# Nanobody substitutions against a bS18 alanine N-acetyltransferase

A lysine on a β-strand, with a glutamate and an aspartate nearby, is the most distinctive residue of this site, which also includes a hydrophobic patch and an acidic helix. The target is the [ribosomal protein bS18]-alanine N-acetyltransferase of an unclassified Nitrospirota bacterium.

Target sequence: MPEILIREMQVSDIPDVLQIEHMSFTTPWSKDAFLNEIHKLYSFTKVAVLGDNIIGYICINHIMDEGHILNLAVHPDFRRQGIATKLVEDVLNGFKEIDCRHLYLEVRVSNLEAKKFYERLGFRVMGTKKDYYTYPIEDAVIMMRGL

Starting nanobody (VHH): QVQLVESGGGLVQAGGSLRLSCAASGRTDSLEYMGWFRQAPGKEREIVGAIELAGGSTYYADSVRGRVTISRDYAQNTVYLQMNSLKPEDTAVYYCAAARYGFRKLAKQLKRWKYWGQGTQVTVSS

Modelled complex:
């Protein structure tokens, strides 16, 4: 059985990444948004690959001593198989022993599944941002963990 | 455990070329990155370049840009450093390194490179 590999996102991955993005979010990132993240100096992107198939991705930035998970998704057919965990853990391990002290993220207050997922990975609620999301308008929960 | 063994170092005239090899053995299936570093006398160890093993993406330091190429042998766990147009300033001990995790954009940060070879001397004469 091929195992799940984590590697850096490449421009050629973007069509498959976009397909997952559109299946996953009401306000999906554009092609240009993913292209920009691949090229930005302080942005870091990885994909999960099974065989030749892109099955998940993570986008994060690292500025000074803070990392921010900007986007995380897994193909619907591959959910609940620990792939999101593998992506987050790869990034956490990649930032250990450098000047990154915290990882932050936002989730919709209504997204209890994502909140529980991040709590299992050691993130804790640190506050909220009013009307952070659109379509529909909704507050965000801010979550953080140390490294 | 991972062991890294460099070879191919030696004396070369300025303008010449040299190919270094790094063979990895042991538990290499967990490695995501391999790279080359160098250290001249009295200077800090610095990255030369790195490769992501699964994706093949490479990084090269500005000081060697256009003069070096990192490649790998997919059948063997071996990474090569091809160096062309060598200068006396390239004289250093060259080290192979490997890492389980990381990002190409952060390759120059030494702390994440868990495994190191013993180094091979490259001397460039004028």
């Amino acid at each position: 059985m091929p195992e799940i590999l984590i590697r850096e996102m490449q421009v050629s991955d973007i069509p498959d990444v976009l397909q997952i993005e559109h299946m996953s979010f009401t306000t999906p990132w554009s092609k240009d948004a993913f292209l920009n993240e691949i090229h930005k100096l302080y942005s870091f992107t990885k994909v999960a690959v099974l065989g030749d198939n892109i099955i998940g991705y993570i986008c994060i930035n690292h500025i000074m001593d803070e990392g921010h998970i900007l986007n995380l998704a897994v193909h619907p057919d591959f959910r609940r198989q620990g792939i999101a965990t593998k992506l987050v853990e790869d990034v956490l391990n990649g930032f250990k022993e450098i000047d990154c002290r915290h990882l932050y993220l936002e989730v919709r207050v209504s997204n209890l599944e994502a909140k529980k997922f991040y709590e299992r990975l050691g993130f804790r609620v640190m506050g909220t941002k009013k009307d952070y999301y659109t379509y529909p308008i909704e507050d965000a929960v801010i979550m953080m963990r140390g490294l | 455990q991972v062991q890294l063994v460099e070879s191919g170092g030696g004396l070369v005239q300025a303008g010449g070329s040299l190919r270094l090899s790094c063979a990895a053995s042991g538990r290499t299936d967990s490695l995501e990155y391999m790279g080359w570093f160098r250290q001249a006398p009295g200077k800090e160890r610095e990255i030369v370049g790195a490769i992501e093993l699964a994706g093949g993406s490479t990084y090269y330091a500005d000081s060697v840009r256009g003069r070096v190429t990192i490649s790998r042998d997919y059948a063997q766990n071996t990474v090569y450093l091809q160096m062309n147009s060598l200068k006396p300033e390239d004289t250093a001990v060259y080290y192979c390194a490997a890492a389980r995790y990381g990002f190409r954009k952060l390759a120059k940060q030494l702390k994440r490179w868990k495994y190191w070879g013993q180094g091979t001397q490259v001397t460039v004469s004028s």

All structures and effects on binding were computed, and none was measured. Numbering is sequential along each chain and follows no antibody scheme. Each trial was made from, and compared with, the best design so far, called the reference.

In the starting model, CDR3 supplied most of the interface. Binder Phe103 lay against target Phe44, Lys46, Val91, Gly94 and Phe95, while binder Lys105 hydrogen-bonded to the target backbone at Ile38, Lys40 and Ser43. CDR1 and CDR2 met target Arg7, Glu8, Gln10 and Lys46.

## 1. Tyr101→Asp and Arg104→Lys

Tyr101→Asp with Arg104→Lys, both in CDR3, greatly reduced predicted binding. In the reference, the tyrosine rested on target Asp90 and Asn93, and the arginine's backbone hydrogen-bonded to target Glu8. The variant could not be placed reliably on the target. A carboxylate beside Asp90 may have been repelled, though neither substitution was tested alone.

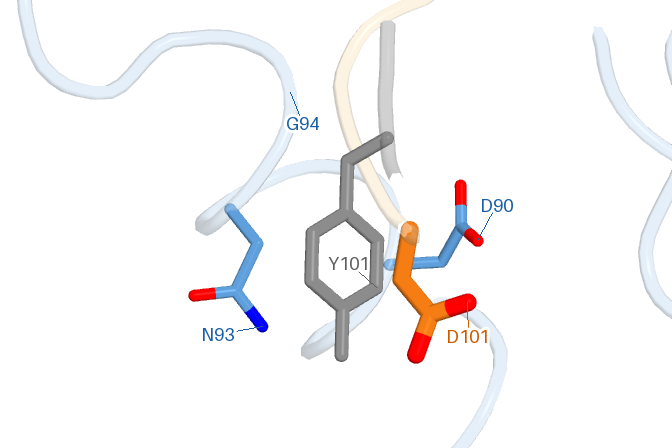
Tyr101→Asp laid onto the reference pose, with the old side chain gray, the new one orange, and target Asp90, Asn93 and Gly94 blue. Throughout, dashed lines are the polar contacts of just the one model drawn; a bond that most other predictions lack is treated as absent in the text.

## 2. Leu110→Pro

Leu110→Pro in CDR3 left predicted binding essentially unchanged. Neither side chain made a lasting contact with the target. Elsewhere, binder Ser57 gained a hydrogen bond to target Gln10 and binder Leu106 reached target Ile98, without evident benefit. The proline was not kept.

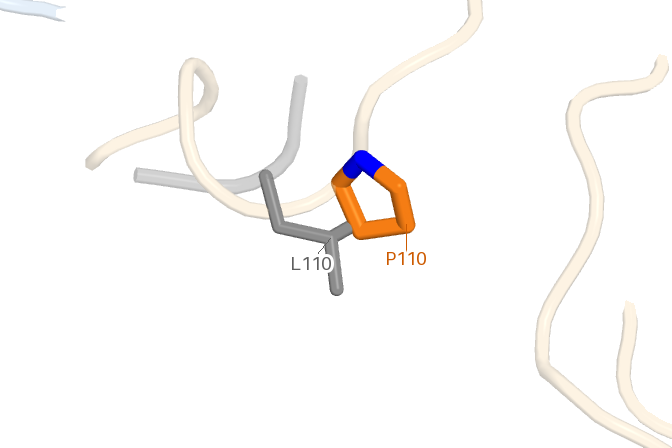
Leu110→Pro, with no target residue near enough to be drawn.

## 3. Glu32→Asp and Tyr33→Ser

The CDR1 pair Glu32→Asp and Tyr33→Ser gave a much poorer predicted binder. The glutamate had formed a salt bridge with target Lys46, and the tyrosine a hydrogen bond with target Glu8. No dependable binding mode emerged for the variant. Both replacements are shorter, so one or both may have failed to reach those partners.

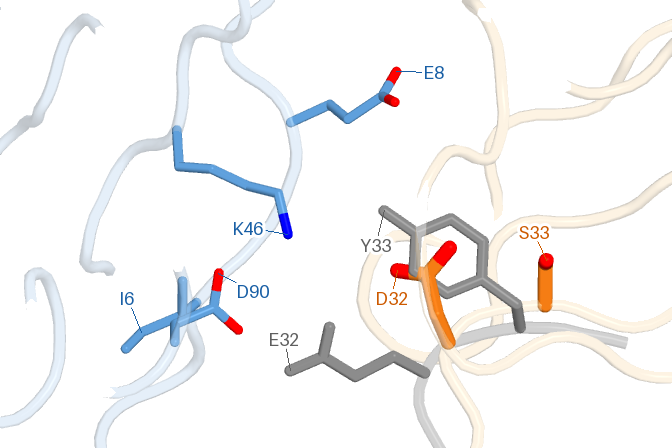
Glu32→Asp and Tyr33→Ser with target Ile6, Glu8, Lys46 and Asp90.

## 4. Gly102→Asn and Gln109→Ile

Together, Gly102→Asn and Gln109→Ile in CDR3 were computed to be unfavorable. The glycine backbone had hydrogen-bonded to target Lys46 and the glutamine had leaned on target Ile98, whereas neither new residue held a contact. Binder Tyr101 and Phe103 changed some of their packing partners, and binder Gly55 lost its bond to target Gln10. Adding a side chain at position 102 may have shifted the loop, but position 109 could also have contributed.

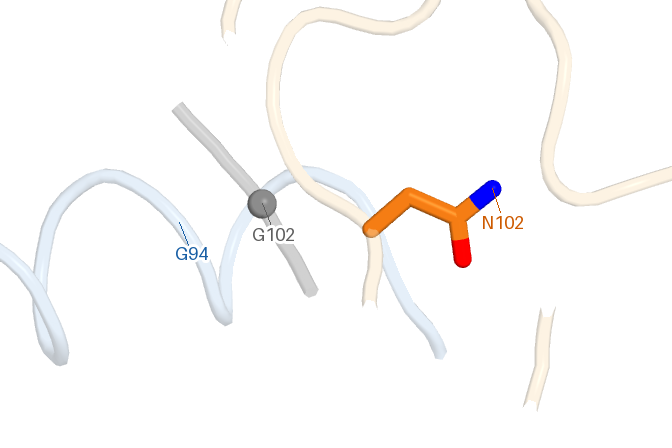
Gly102→Asn beside target Gly94.

## 5. Arg104→Tyr

On its own, Arg104→Tyr sharply reduced predicted binding. The arginine had bonded to target Glu8 through its backbone, and with tyrosine the placement of the whole nanobody became uncertain. A backbone contact does not itself explain a side-chain preference. Possibly the rigid ring did not fit where a flexible chain had.

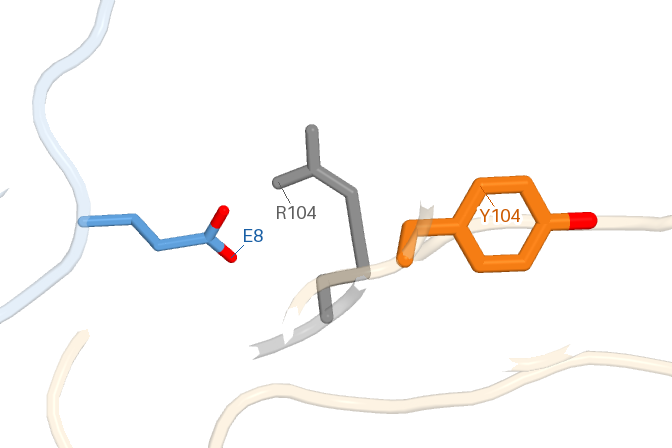
Arg104→Tyr next to target Glu8.

## 6. Glu32→Gln

Glu32→Gln in CDR1 improved predicted binding. The glutamate had paired with target Lys46 but also sat close to the like charge of target Asp90. Glutamine hydrogen-bonded to both, and binder Leu106 gained packing on target Ile98. A neutral amide can both donate and accept hydrogen bonds, so relief of the repulsion probably outweighed the lost salt bridge. This variant became the reference.

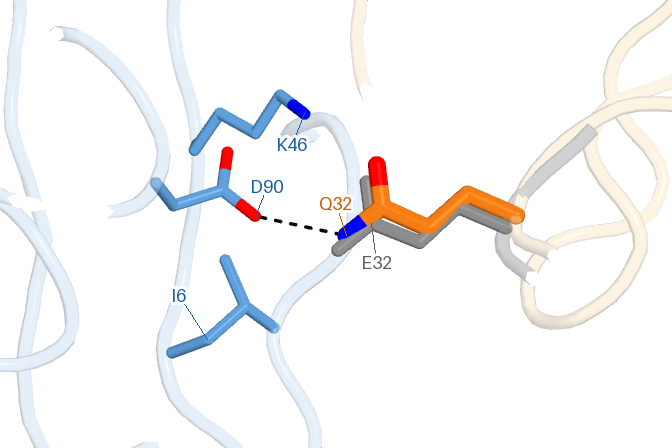
Glu32→Gln with target Ile6, Lys46 and Asp90.

## 7. Tyr33→Leu, Ala54→Gly and Arg112→Phe

With Tyr33→Leu, Ala54→Gly and Arg112→Phe, one in each CDR, the nanobody was a poorer predicted binder. Leucine lost the tyrosine's hydrogen bond to target Glu8. Alanine had packed against target Leu5, while glycine only grazed Leu5 and Arg7. Position 112 exchanged a marginal contact with target Glu97 for one with Gly94. The losses at positions 33 and 54 plausibly outweighed new packing between binder Lys114 and target Glu97.

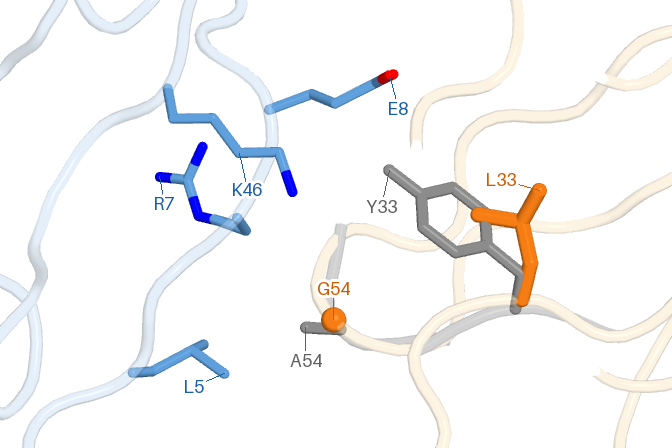
Ala54→Gly and Tyr33→Leu with target Leu5, Arg7, Glu8 and Lys46.

## 8. Gly55→Arg and Tyr101→Ile

Gly55→Arg in CDR2 plus Tyr101→Ile in CDR3 was computed to be strongly unfavorable. The glycine backbone had bonded to target Gln10, and the tyrosine had covered target Asp90 and Asn93. The variant yielded no trustworthy complex. Crowding by the arginine, loss of the tyrosine's packing, or both could have been responsible.

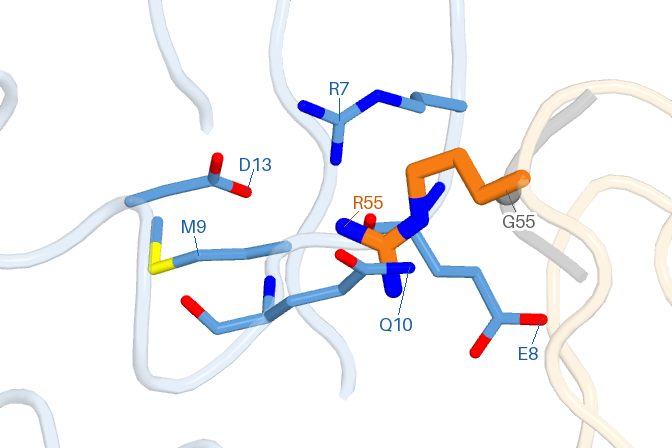
Gly55→Arg laid onto the reference pose, with target Arg7, Glu8, Met9, Gln10 and Asp13.

## 9. Ser57→Leu, Arg104→Asn and Lys111→Asn

Ser57→Leu, Arg104→Asn and Lys111→Asn produced a better predicted binder. In CDR2, position 57 traded a hydrogen bond to target Gln10 for packing on target Glu8. In CDR3, Asn104 kept the backbone bond to Glu8, showing that it did not require arginine. Position 111 gave up a salt bridge with target Asp99 and hydrogen-bonded to the backbone of target Glu97.

Binder Phe103 and Lys114 also gained packing, on target Glu8 and Glu97 respectively. A closer overall fit may explain the gain, which cannot be assigned to any one substitution. All three were carried forward.

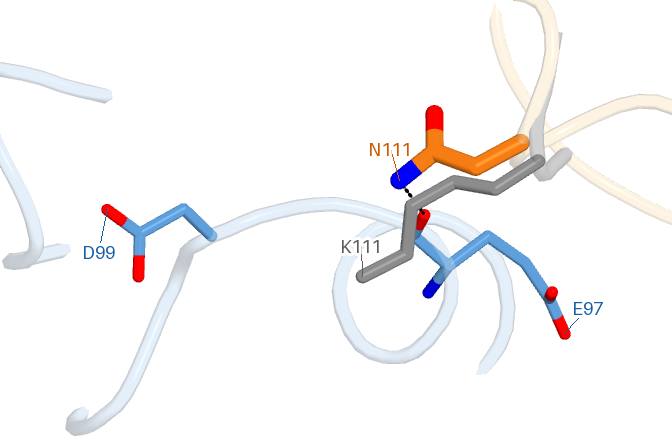
Lys111→Asn with target Glu97 and Asp99.

## 10. Tyr101→Asn

After Tyr101→Asn alone, predicted binding was greatly reduced. Asparagine still touched target Asn93 but no longer lay against Asp90. The small amide was probably too short to span these neighboring turns of the target helix.

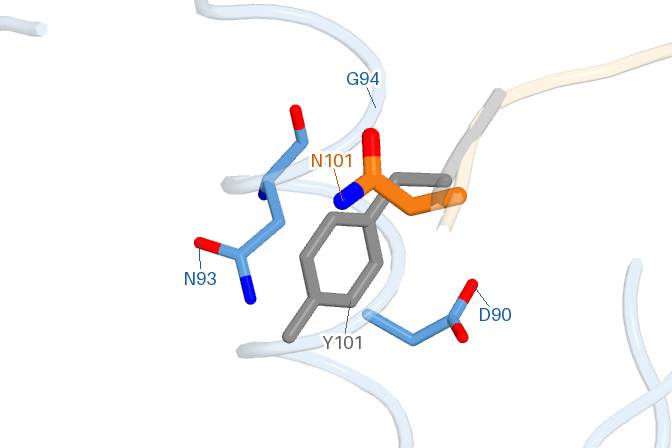
Tyr101→Asn with target Asp90, Asn93 and Gly94.

## 11. Asn111→Thr

Asn111→Thr was computed to be about neutral. Threonine made a hydrogen bond to the backbone of target Glu97, as asparagine had, which suggests that either small polar residue could serve. The reference kept asparagine.

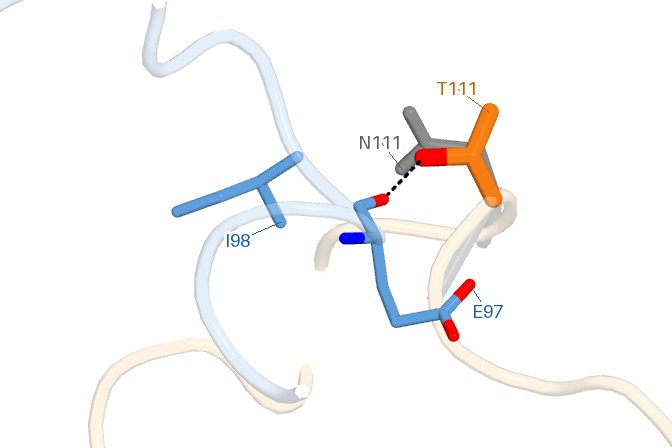
Asn111→Thr near target Glu97 and Ile98.

## 12. Tyr101→Phe

Tyr101→Phe made the nanobody a far poorer predicted binder. The ring stayed on target Asn93 but lost Asp90, and binder Asn111 and Lys114 lost their respective hydrogen bond and packing with target Glu97. Since only a hydroxyl was removed, that group may have helped seat CDR3 along the helix. The tyrosine showed no hydrogen bond to the target, however, so the contacts only partly explain so large an effect.

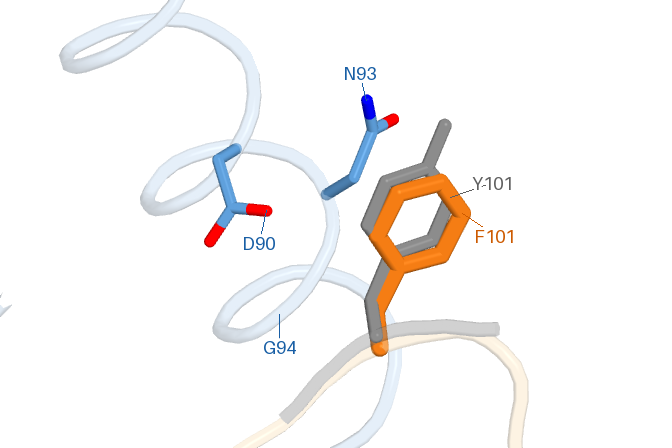
Tyr101→Phe with target Asp90, Asn93 and Gly94.

## 13. Gln109→Tyr and Arg112→Leu

The CDR3 pair Gln109→Tyr and Arg112→Leu was computed to be favorable. The glutamine had only brushed target Ile98, and the arginine target Glu97. Tyrosine now packed against Ile98, and leucine settled on target Gly94, Glu97 and Ile98. Better burial of nonpolar surface at the end of the helix is a likely reason, though the two contributions were not separated.

Binder Ala54 and Leu57 also gained packing on target Arg7 and Gln10, respectively. Binder Asn111 switched from hydrogen bonding to packing at Glu97, and binder Lys105 lost a bond to the backbone of target Glu37. Both substitutions entered the reference.

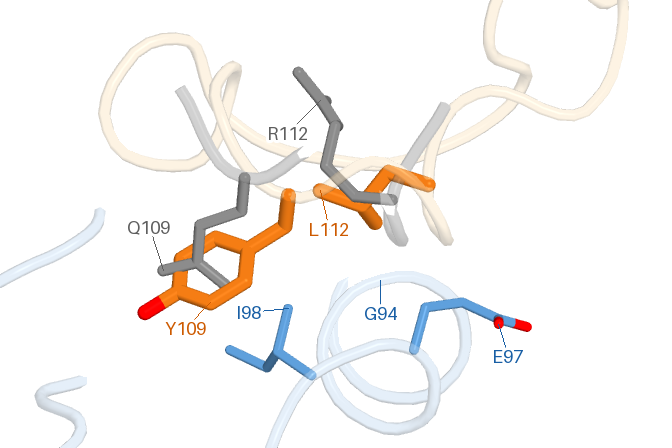
Arg112→Leu and Gln109→Tyr with target Gly94, Glu97 and Ile98.

## 14. Ala54→Met, Gly102→Glu and Asn104→Ser

Combining Ala54→Met, Gly102→Glu and Asn104→Ser severely reduced predicted binding. The alanine had rested on target Arg7, while the backbones at positions 102 and 104 had bonded to target Lys46 and Glu8. The variant had no well-defined position on the target. One possible cause is that glutamate brought bulk and negative charge into a tight spot near target Glu8 and Asp90.

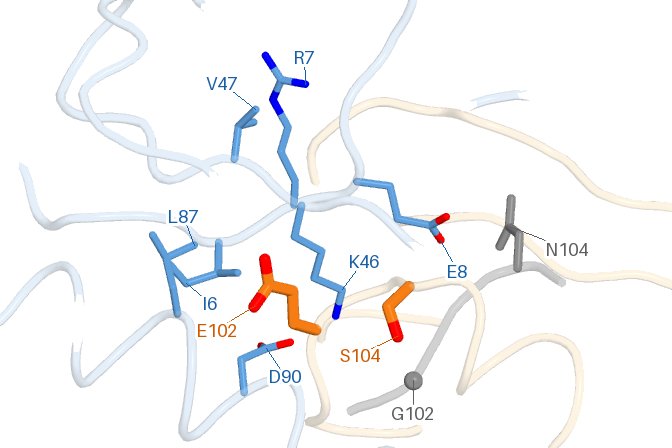
Gly102→Glu and Asn104→Ser laid onto the reference pose, with target residues including Glu8, Lys46 and Asp90.

## 15. Gln32→Val, Gly102→Trp and Asn111→Tyr

Gln32→Val, Gly102→Trp and Asn111→Tyr resulted in a much poorer predicted binder. In the reference, the glutamine bonded to target Lys46 and Asp90, the glycine backbone bonded to Lys46, and the asparagine lay on target Glu97. The new complex could not be modelled with confidence. Valine cannot make the amide's hydrogen bonds and tryptophan may not fit in place of glycine, but the individual effects remain unknown.

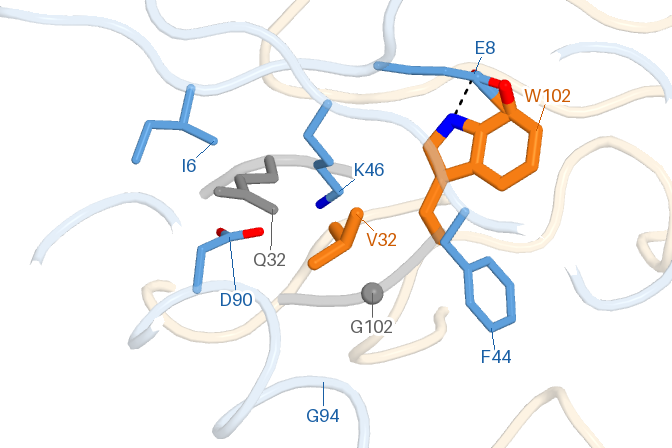
Gly102→Trp and Gln32→Val with target residues including Phe44, Lys46, Asp90 and Gly94.

## The overall best design

The design from trial 13 was the best, with a confidently modelled interface and far better predicted binding than the start. It carried Glu32→Gln, Ser57→Leu, Arg104→Asn, Gln109→Tyr, Lys111→Asn and Arg112→Leu.

Final sequence: QVQLVESGGGLVQAGGSLRLSCAASGRTDSLQYMGWFRQAPGKEREIVGAIELAGGLTYYADSVRGRVTISRDYAQNTVYLQMNSLKPEDTAVYYCAAARYGFNKLAKYLNLWKYWGQGTQVTVSS

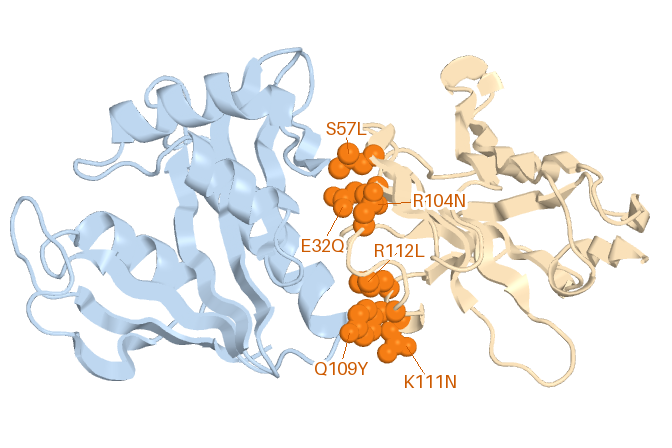
The final complex, with the target pale blue, the binder pale orange, and side chains that differ from the start as orange spheres.

## What this target wants from a binder

The predictions favor a neutral amide at binder position 32, bridging target Lys46 and Asp90, and tyrosine at 101, lying across target Asp90 and Asn93. Single substitutions support both choices. Combined substitutions suggest keeping binder Tyr33 for its bond to target Glu8, and glycine at 55 and 102, where the backbone meets target Gln10 and Lys46. At binder position 104, arginine and asparagine both supported the backbone bond to Glu8.

Binder Phe103, Lys105 and Leu106 covered the region around target Phe44, with nonpolar packing and the lysine's hydrogen bonds, but were never varied. Around this core, the predictions favor added packing, as in the designs with leucine at 57 and 112 and tyrosine at 109. Asparagine and threonine served about equally at 111.

The predictions argue against an acidic residue near target Asp90, against replacing binder Tyr101 even with phenylalanine, against tyrosine at 104 and, less certainly, against adding a side chain at 102.